Designing a nanobody against an ArsC family regulator

The target is a bacterial ArsC family transcriptional regulator.

Target sequence: MKLYQYPKCSTCRNAVKFLRAHTVEFQSIDITLQPPTVDELRTMLAAYGGEIGRLFNRSGVRYRELKLKDSLPTMSEAEALALLASDGKLIKRPFLVGTTGPSLVGFKADEWQAVV

Starting nanobody, numbered sequentially along the chain: QVQLVESGGGMVQPGGSLRLSCAASGFTGSDALASWVRRAPGKGPEWVSYILRSKGLKIYADSVKGRFTISRDNAKNTLYLQMNSLKPEDTALYYCARFYWDEYYFLIYWGQGTQVTVSS

A model of the two together, with the target as the first chain:
Amino acid sequence: MKLYQYPKCSTCRNAVKFLRAHTVEFQSIDITLQPPTVDELRTMLAAYGGEIGRLFNRSGVRYRELKLKDSLPTMSEAEALALLASDGKLIKRPFLVGTTGPSLVGFKADEWQAVV
Amino acid sequence: QVQLVESGGGMVQPGGSLRLSCAASGFTGSDALASWVRRAPGKGPEWVSYILRSKGLKIYADSVKGRFTISRDNAKNTLYLQMNSLKPEDTALYYCARFYWDEYYFLIYWGQGTQVTVSS
């Protein structure tokens, strides 16, 4: 499993604690230095029923600076995926790429039981 | 062969203007967006501006909004960045990036960069 996360993010720290408490092996990747690949983003989008907004860090500074609340509804899916792949600060975190379990964004302990 | 060539960088005094160009050749598909990215000394990449294929939507970082204008010339396959009211903090290596989407592949092409230096 790969976990794209940011060490200073409390939600990411909670996800790491959860996985370690359940003895789950994973590769931790700093999402701001190496964002998920387009294939990983497309897989995650499919897991969330095509709801591209679910993949964005909507509370983030970058999201607000780029005024994405106003422009995202007018983007095509291809454009939105390209934007996410271009700037890891825009991607909702933690971002878990599953291998035998589901792929998940944002930590919720009840949802993350499926990967343990 | 896909190539991106940036030009138009140089030295300029604060308050000056520059126009960057990024000529593209060898592309055989549709891009999803094009962008300008800058890297200041000792800092990570900063995405400055995007131009999206959809309706030519233009997006700017707050640090450059109102001073920089992104545009494209489809006939020449060239991306531009008009930079006005330049500040010392705009000093950086400026790259263009072109983001291609086909049905299954997403490809990112980068130029080599052009240096912009703003100093007295």
């Amino acid at each position: 499993m790969k976990l794209y996360q940011y060490p200073k993010c409390s939600t990411c720290r909670n996800a790491v604690k959860f996985l370690r408490a359940h003895t789950v092996e994973f590769q931790s990747i700093d999402i701001t230095l190496q964002p998920p690949t387009v294939d990983e983003l497309r897989t995650m989008l499919a897991a969330y029923g095509g709801e591209i907004g679910r993949l964005f860090n909507r509370s983030g500074v970058r999201y607000r600076e780029l005024k994405l609340k106003d422009s995202l509804p007018t983007m095509s899916e291809a454009e939105a995926l390209a934007l996410l792949a271009s700037d890891g600060k825009l991607i909702k975190r933690p971002f878990l790429v599953g291998t035998t379990g589901p792929s998940l964004v944002g930590f919720k302990a009840d949802e993350w039981q499926a990967v343990v | 062969q896909v190539q991106l060539v940036e030009s138009g960088g140089g030295m300029v005094q604060p308050g000056g203007s520059l126009r960057l160009s990024c000529a593209a050749s060898g592309f055989t598909g549709s891009d999803a967006l094009a962008s300008w990215v800058r890297r200041a000394p000792g800092k990570g990449p900063e995405w400055v501006s995007y131009i999206l294929r959809s309706k030519g939507l233009k997006i700017y970082a707050d640090s450059v909004k109102g001073r920089f204008t992104i545009s494209r010339d489809n006939a020449k396959n060239t991306l531009y960045l008009q930079m006005n009211s330049l500040k010392p903090e705009d000093t950086a290596l400026y790259y263009c990036a072109r983001f291609y989407w086909d049905e299954y592949y997403f490809l990112i092409y980068w130029g080599q960069g052009t240096q912009v230096t703003v100093s007295s």

None of these binders has been made or tested, so every structure and outcome here is a prediction.

Q: What happens with Y50N in the binder's CDR2 and F99Y in its CDR3?

A: The variant ranks lower than the start. Y50 lay against target L83 and hydrogen-bonded to target S86, while F99 covered target A82 and S86. The variant cannot be placed reliably, so its contacts are unknown and neither change can be singled out.

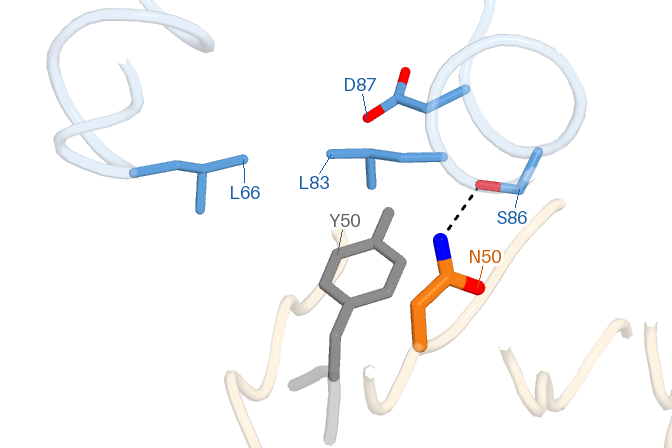
Y50N near target L66, L83, S86 and D87, with the old side chain gray, the new one orange and target residues blue. In every panel, a dashed line is a polar contact in that particular model; a bond that most other predictions lack is treated as absent in the text.

Q: What does W101E in CDR3 do?

A: It is predicted to be harmful. The tryptophan spanned target V38, R42, A78 and L81, and with glutamate no dependable pose emerges. The starting design may need that ring to cover this mostly nonpolar patch.

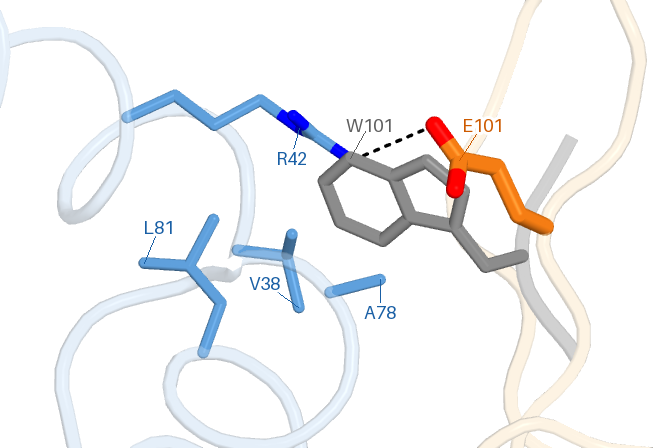
W101E with target V38, R42, A78 and L81.

Q: How does I59L in CDR2 fare?

A: It ranks far higher and becomes the working design. Isoleucine touched target L66, whereas leucine meets target L83. Binder Y50 also settles against target S86, S54 gains a hydrogen bond to target E79, and L57 reaches target S71, though framework W47 leaves target D87. Moving a side-chain branch seems to reseat much of CDR2.

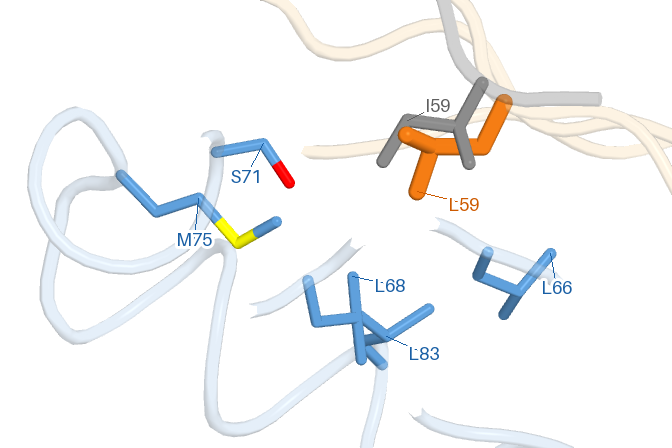
I59L among target L66, L68, S71, M75 and L83.

Q: What about L52F, also in CDR2?

A: It is predicted to be harmless but no improvement, so it is not kept. Phenylalanine retains leucine's contacts with target M75 and E79 and adds L83, while binder L57 gains target M75. Binder L59 loses target L83, however, which may offset the gains.

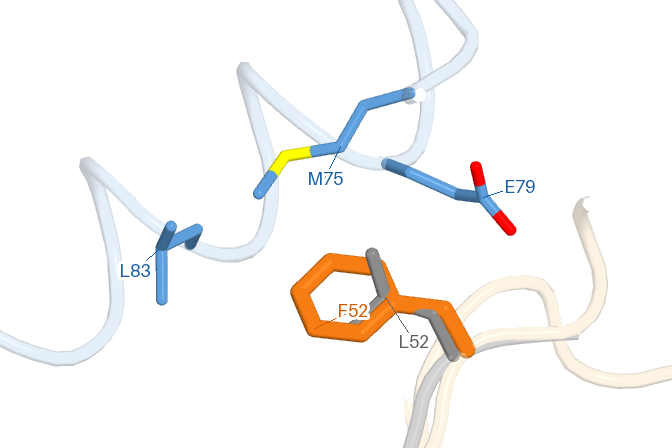
L52F beside target M75, E79 and L83.

Q: What if L52F comes with R53W and S54E in CDR2 and F106L in CDR3?

A: The ranking hardly moves, and the working design stays. Positions 53 and 54 lose their hydrogen bonds to target E79, but binder K55 forms a salt bridge with it and bonds to the backbone of target T74, perhaps compensating. L106 touches target V38 and A82, as phenylalanine did.

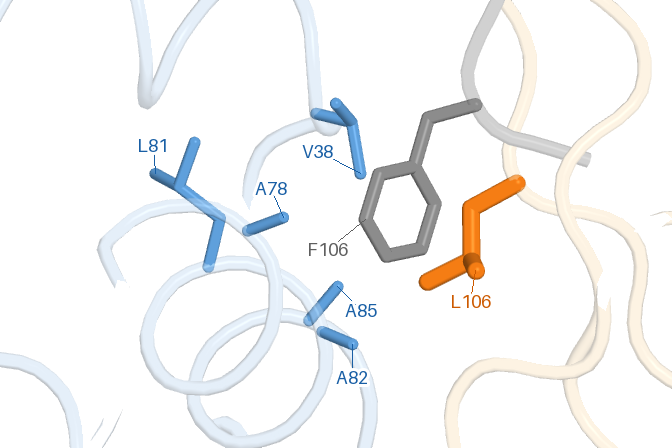
F106L with target V38, A78, L81, A82 and A85.

Q: How do A32L in CDR1 and F106M in CDR3 do together?

A: The modelled interaction gets stronger, and both are carried forward. Alanine only grazed target A78 and E79, while the longer leucine rests against A78. Methionine keeps the contacts with target V38 and A82, and binder L57 gains target M75. Fuller nonpolar contact is a plausible cause, though neither change is tried alone.

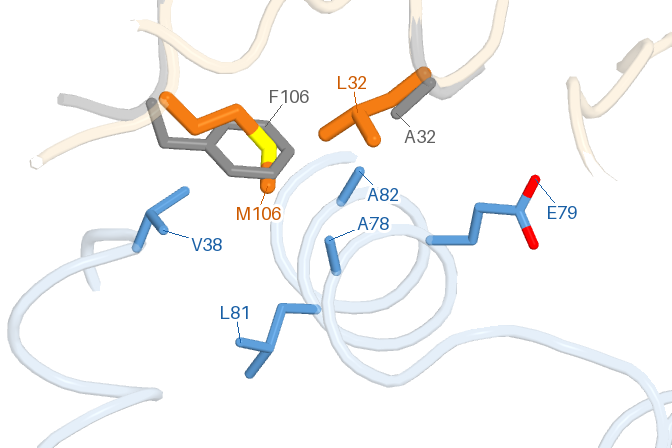
F106M and A32L with target V38, A78, E79, L81 and A82.

Q: What comes of W101E, Y104G, M106I and I108M, all in CDR3?

A: The set is predicted to be advantageous and joins the working design. W101, which by now leaned only on target R42, becomes a glutamate that skims target A78. G104 preserves the backbone hydrogen bond to target R42, which needs no side chain. I106 keeps target V38 and trades A82 for A78, and position 108 stays out of steady contact. Binder W47 regains target D87, while L59 loses target L83.

These contacts do not clearly explain the gain. W101E, harmful earlier, may be acceptable here because the tryptophan had already lost much of its footing.

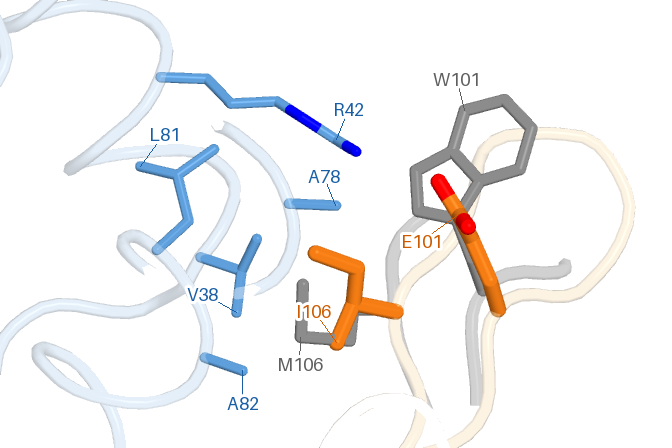
M106I and W101E with target V38, R42, A78, L81 and A82.

Q: What is the effect of L57N in CDR2?

A: It ranks about level and is not adopted. Leucine's contacts with target S71 and M75 give way to a hydrogen bond with target T74, apparently an even exchange.

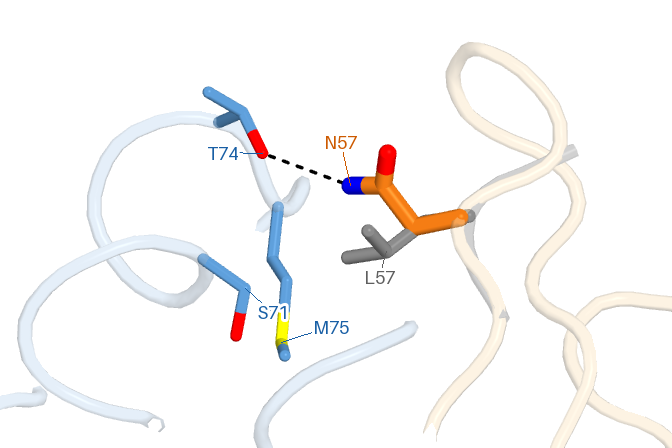
L57N near target S71, T74 and M75.

Q: What about S30T and L33F in CDR1, R53G in CDR2 and E103G in CDR3?

A: This variant ranks far lower. The changed positions show little reason: F33 still meets target A82 and L83, G53 keeps the backbone bond to target E79, and positions 30 and 103 have no lasting contact either way. Elsewhere, binder Y50 loses its hydrogen bond to target S86, L32 leaves target E79 and W47 leaves target D87. A bulkier ring or more flexible loops might be disturbing the fit.

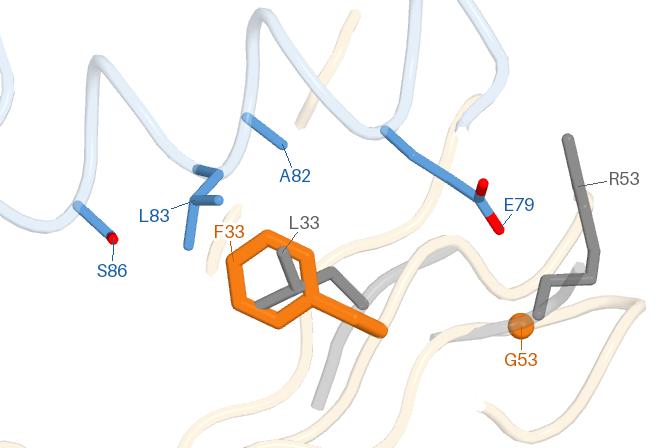
L33F and R53G with target E79, A82, L83 and S86.

Q: How does R53K in CDR2 compare?

A: It is predicted to be tolerated, without benefit, so arginine stays. Both residues bond to target E79 through the backbone, which probably makes the choice between these positive side chains unimportant.

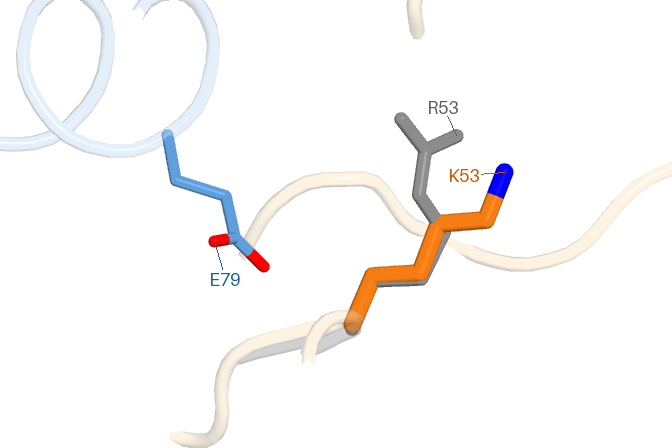
R53K beside target E79.

Q: What happens with L32W in CDR1 and L52W in CDR2?

A: The pair is predicted to be severely damaging. L32 lay against target A78 and E79, and L52 against target M75 and E79. The variant has no trustworthy pose, possibly because the large rings crowd this stretch of the target.

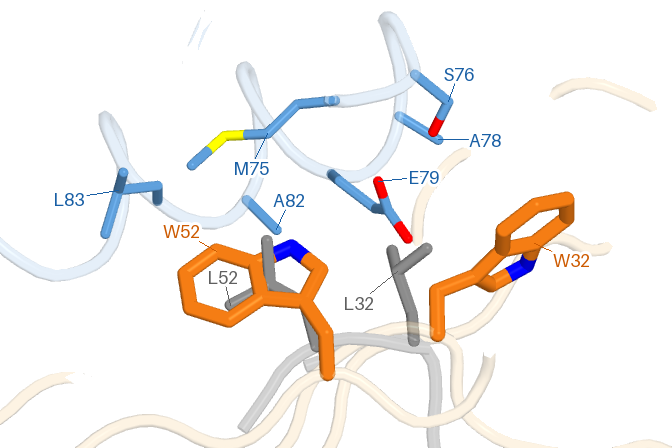
L32W and L52W with target M75, S76, A78, E79, A82 and L83.

Q: What do Y50M and R53N in CDR2 do?

A: The modelled interaction gets much weaker. Methionine touches target L66 and L83 but lacks tyrosine's hydrogen bond to target S86, and N53 lets go of target E79. Binder W47 also loses its backbone bond to target R62. New contacts, including binder K55 with target T74, do not appear to make up for these losses.

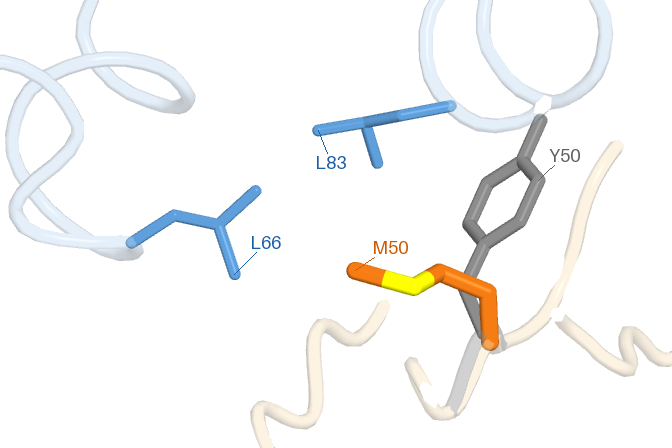
Y50M with target L66 and L83, the old binder overlaid on the new pose.

Q: How does L32I in CDR1 fare with L52M, S54D and L57D in CDR2?

A: The variant ranks lower. I32 and M52 retain their predecessors' contacts. D54 gains a hydrogen bond to target S76 but puts a negative charge beside target E79, and D57 only brushes target S71 and T74, where leucine rested on S71 and M75. Repulsion may contribute, although S54E was tolerated in a variant where it made no steady contact.

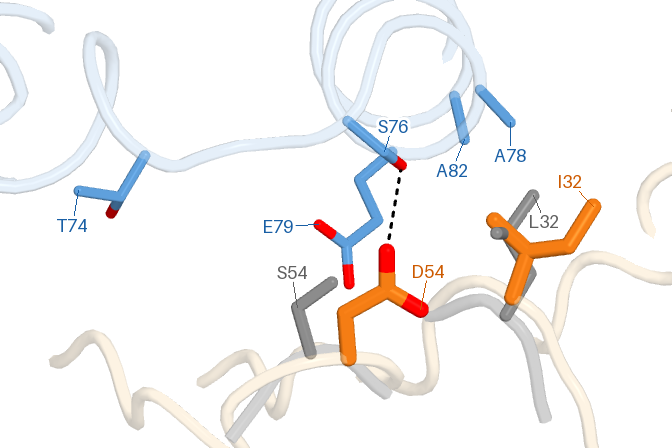
L32I and S54D with target T74, S76, A78, E79 and A82.

Q: What about Y50T and L57S in CDR2 with F99R and I106K in CDR3?

A: They are predicted to be very harmful, and no reliable complex forms. Y50 and L57 had covered target residues including L83 and M75, F99 met target A82 and S86, and I106 met target V38 and A78. Placing charges against this largely nonpolar surface is probably costly, but the individual effects cannot be separated.

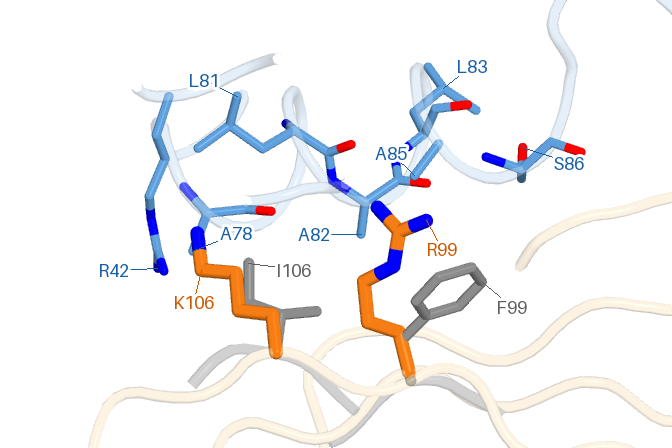
I106K and F99R near target R42, A78, A82 and S86, the variant overlaid on the earlier design's pose.

Q: What follows from Y50D and R53H in CDR2?

A: The modelled interaction weakens. Aspartate still hydrogen-bonds to target S86 but gives up target L83, and H53 loses the backbone bond to target E79. Binder W47 also loses its hydrogen bonds to target R62 and S86. A polar group alone seems a poor substitute for tyrosine, though R53H may share the blame.

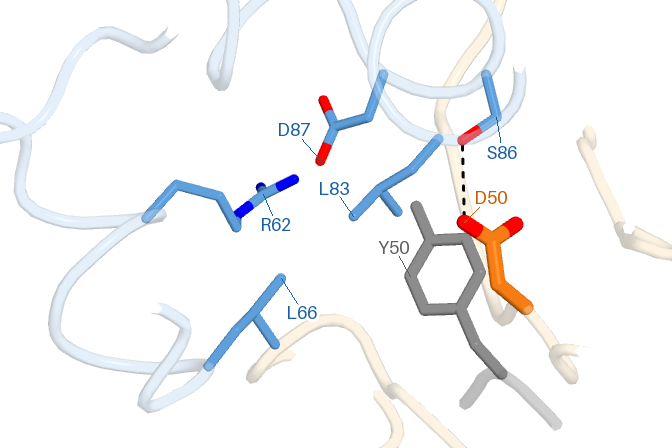
Y50D with target R62, L66, L83, S86 and D87.

Q: How do Y50N in CDR2 and F99N in CDR3 compare?

A: They rank far lower. N50 scarcely reaches target L83, N99 keeps only target A82, and both lose target S86, although binder M108 now touches it. Small polar side chains probably cannot fill the space the rings occupied.

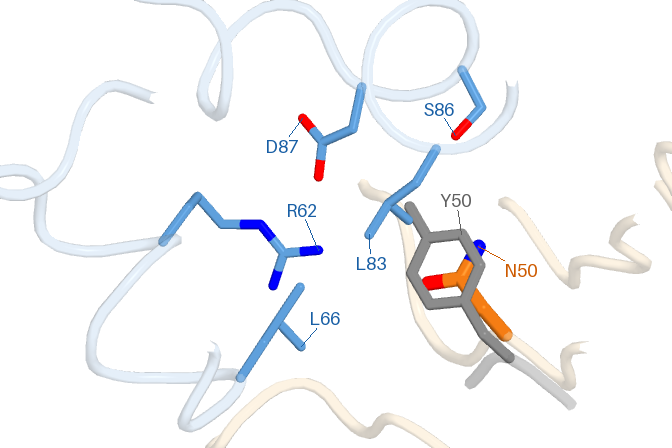
Y50N with target R62, L66, L83, S86 and D87.

The best design overall carries A32L, I59L, W101E, Y104G, F106I and I108M. It ranks far higher than the start, and its interface is predicted with confidence.

Final sequence: QVQLVESGGGMVQPGGSLRLSCAASGFTGSDLLASWVRRAPGKGPEWVSYILRSKGLKLYADSVKGRFTISRDNAKNTLYLQMNSLKPEDTALYYCARFYEDEGYILMYWGQGTQVTVSS

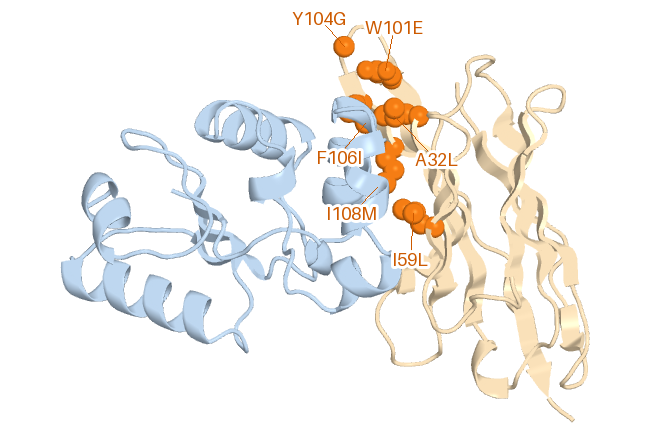
The final complex, with the target pale blue, the binder pale orange and side chains that differ from the start as orange spheres.

The predictions favor a binder that covers the target helix from A78 to S86 with nonpolar side chains and anchors them with hydrogen bonds. Binder Y50 and F99 sit at the center: every variant replacing either ranks lower, though always with multiple changes. Tyrosine plausibly suits position 50 by offering a ring to target L83 and a hydroxyl to target S86. Around them, the favored design has leucines at 32, 33, 52 and 59, and a nonpolar residue at 106 facing target V38. Only I59L is predicted to help on its own.

The other main anchors are binder W47 to target R62 and S86, binder S54 and the backbone at 53 to target E79, and the backbone at 104 to target R42. There is room for phenylalanine at 52, lysine at 53 or asparagine at 57, and the choice at 101 appears to depend on context. Judging from combined changes, the predictions favor avoiding small polar residues at 50 and 99, positive charges at 99 and 106, paired tryptophans at 32 and 52, and an acidic side chain pressed against target E79.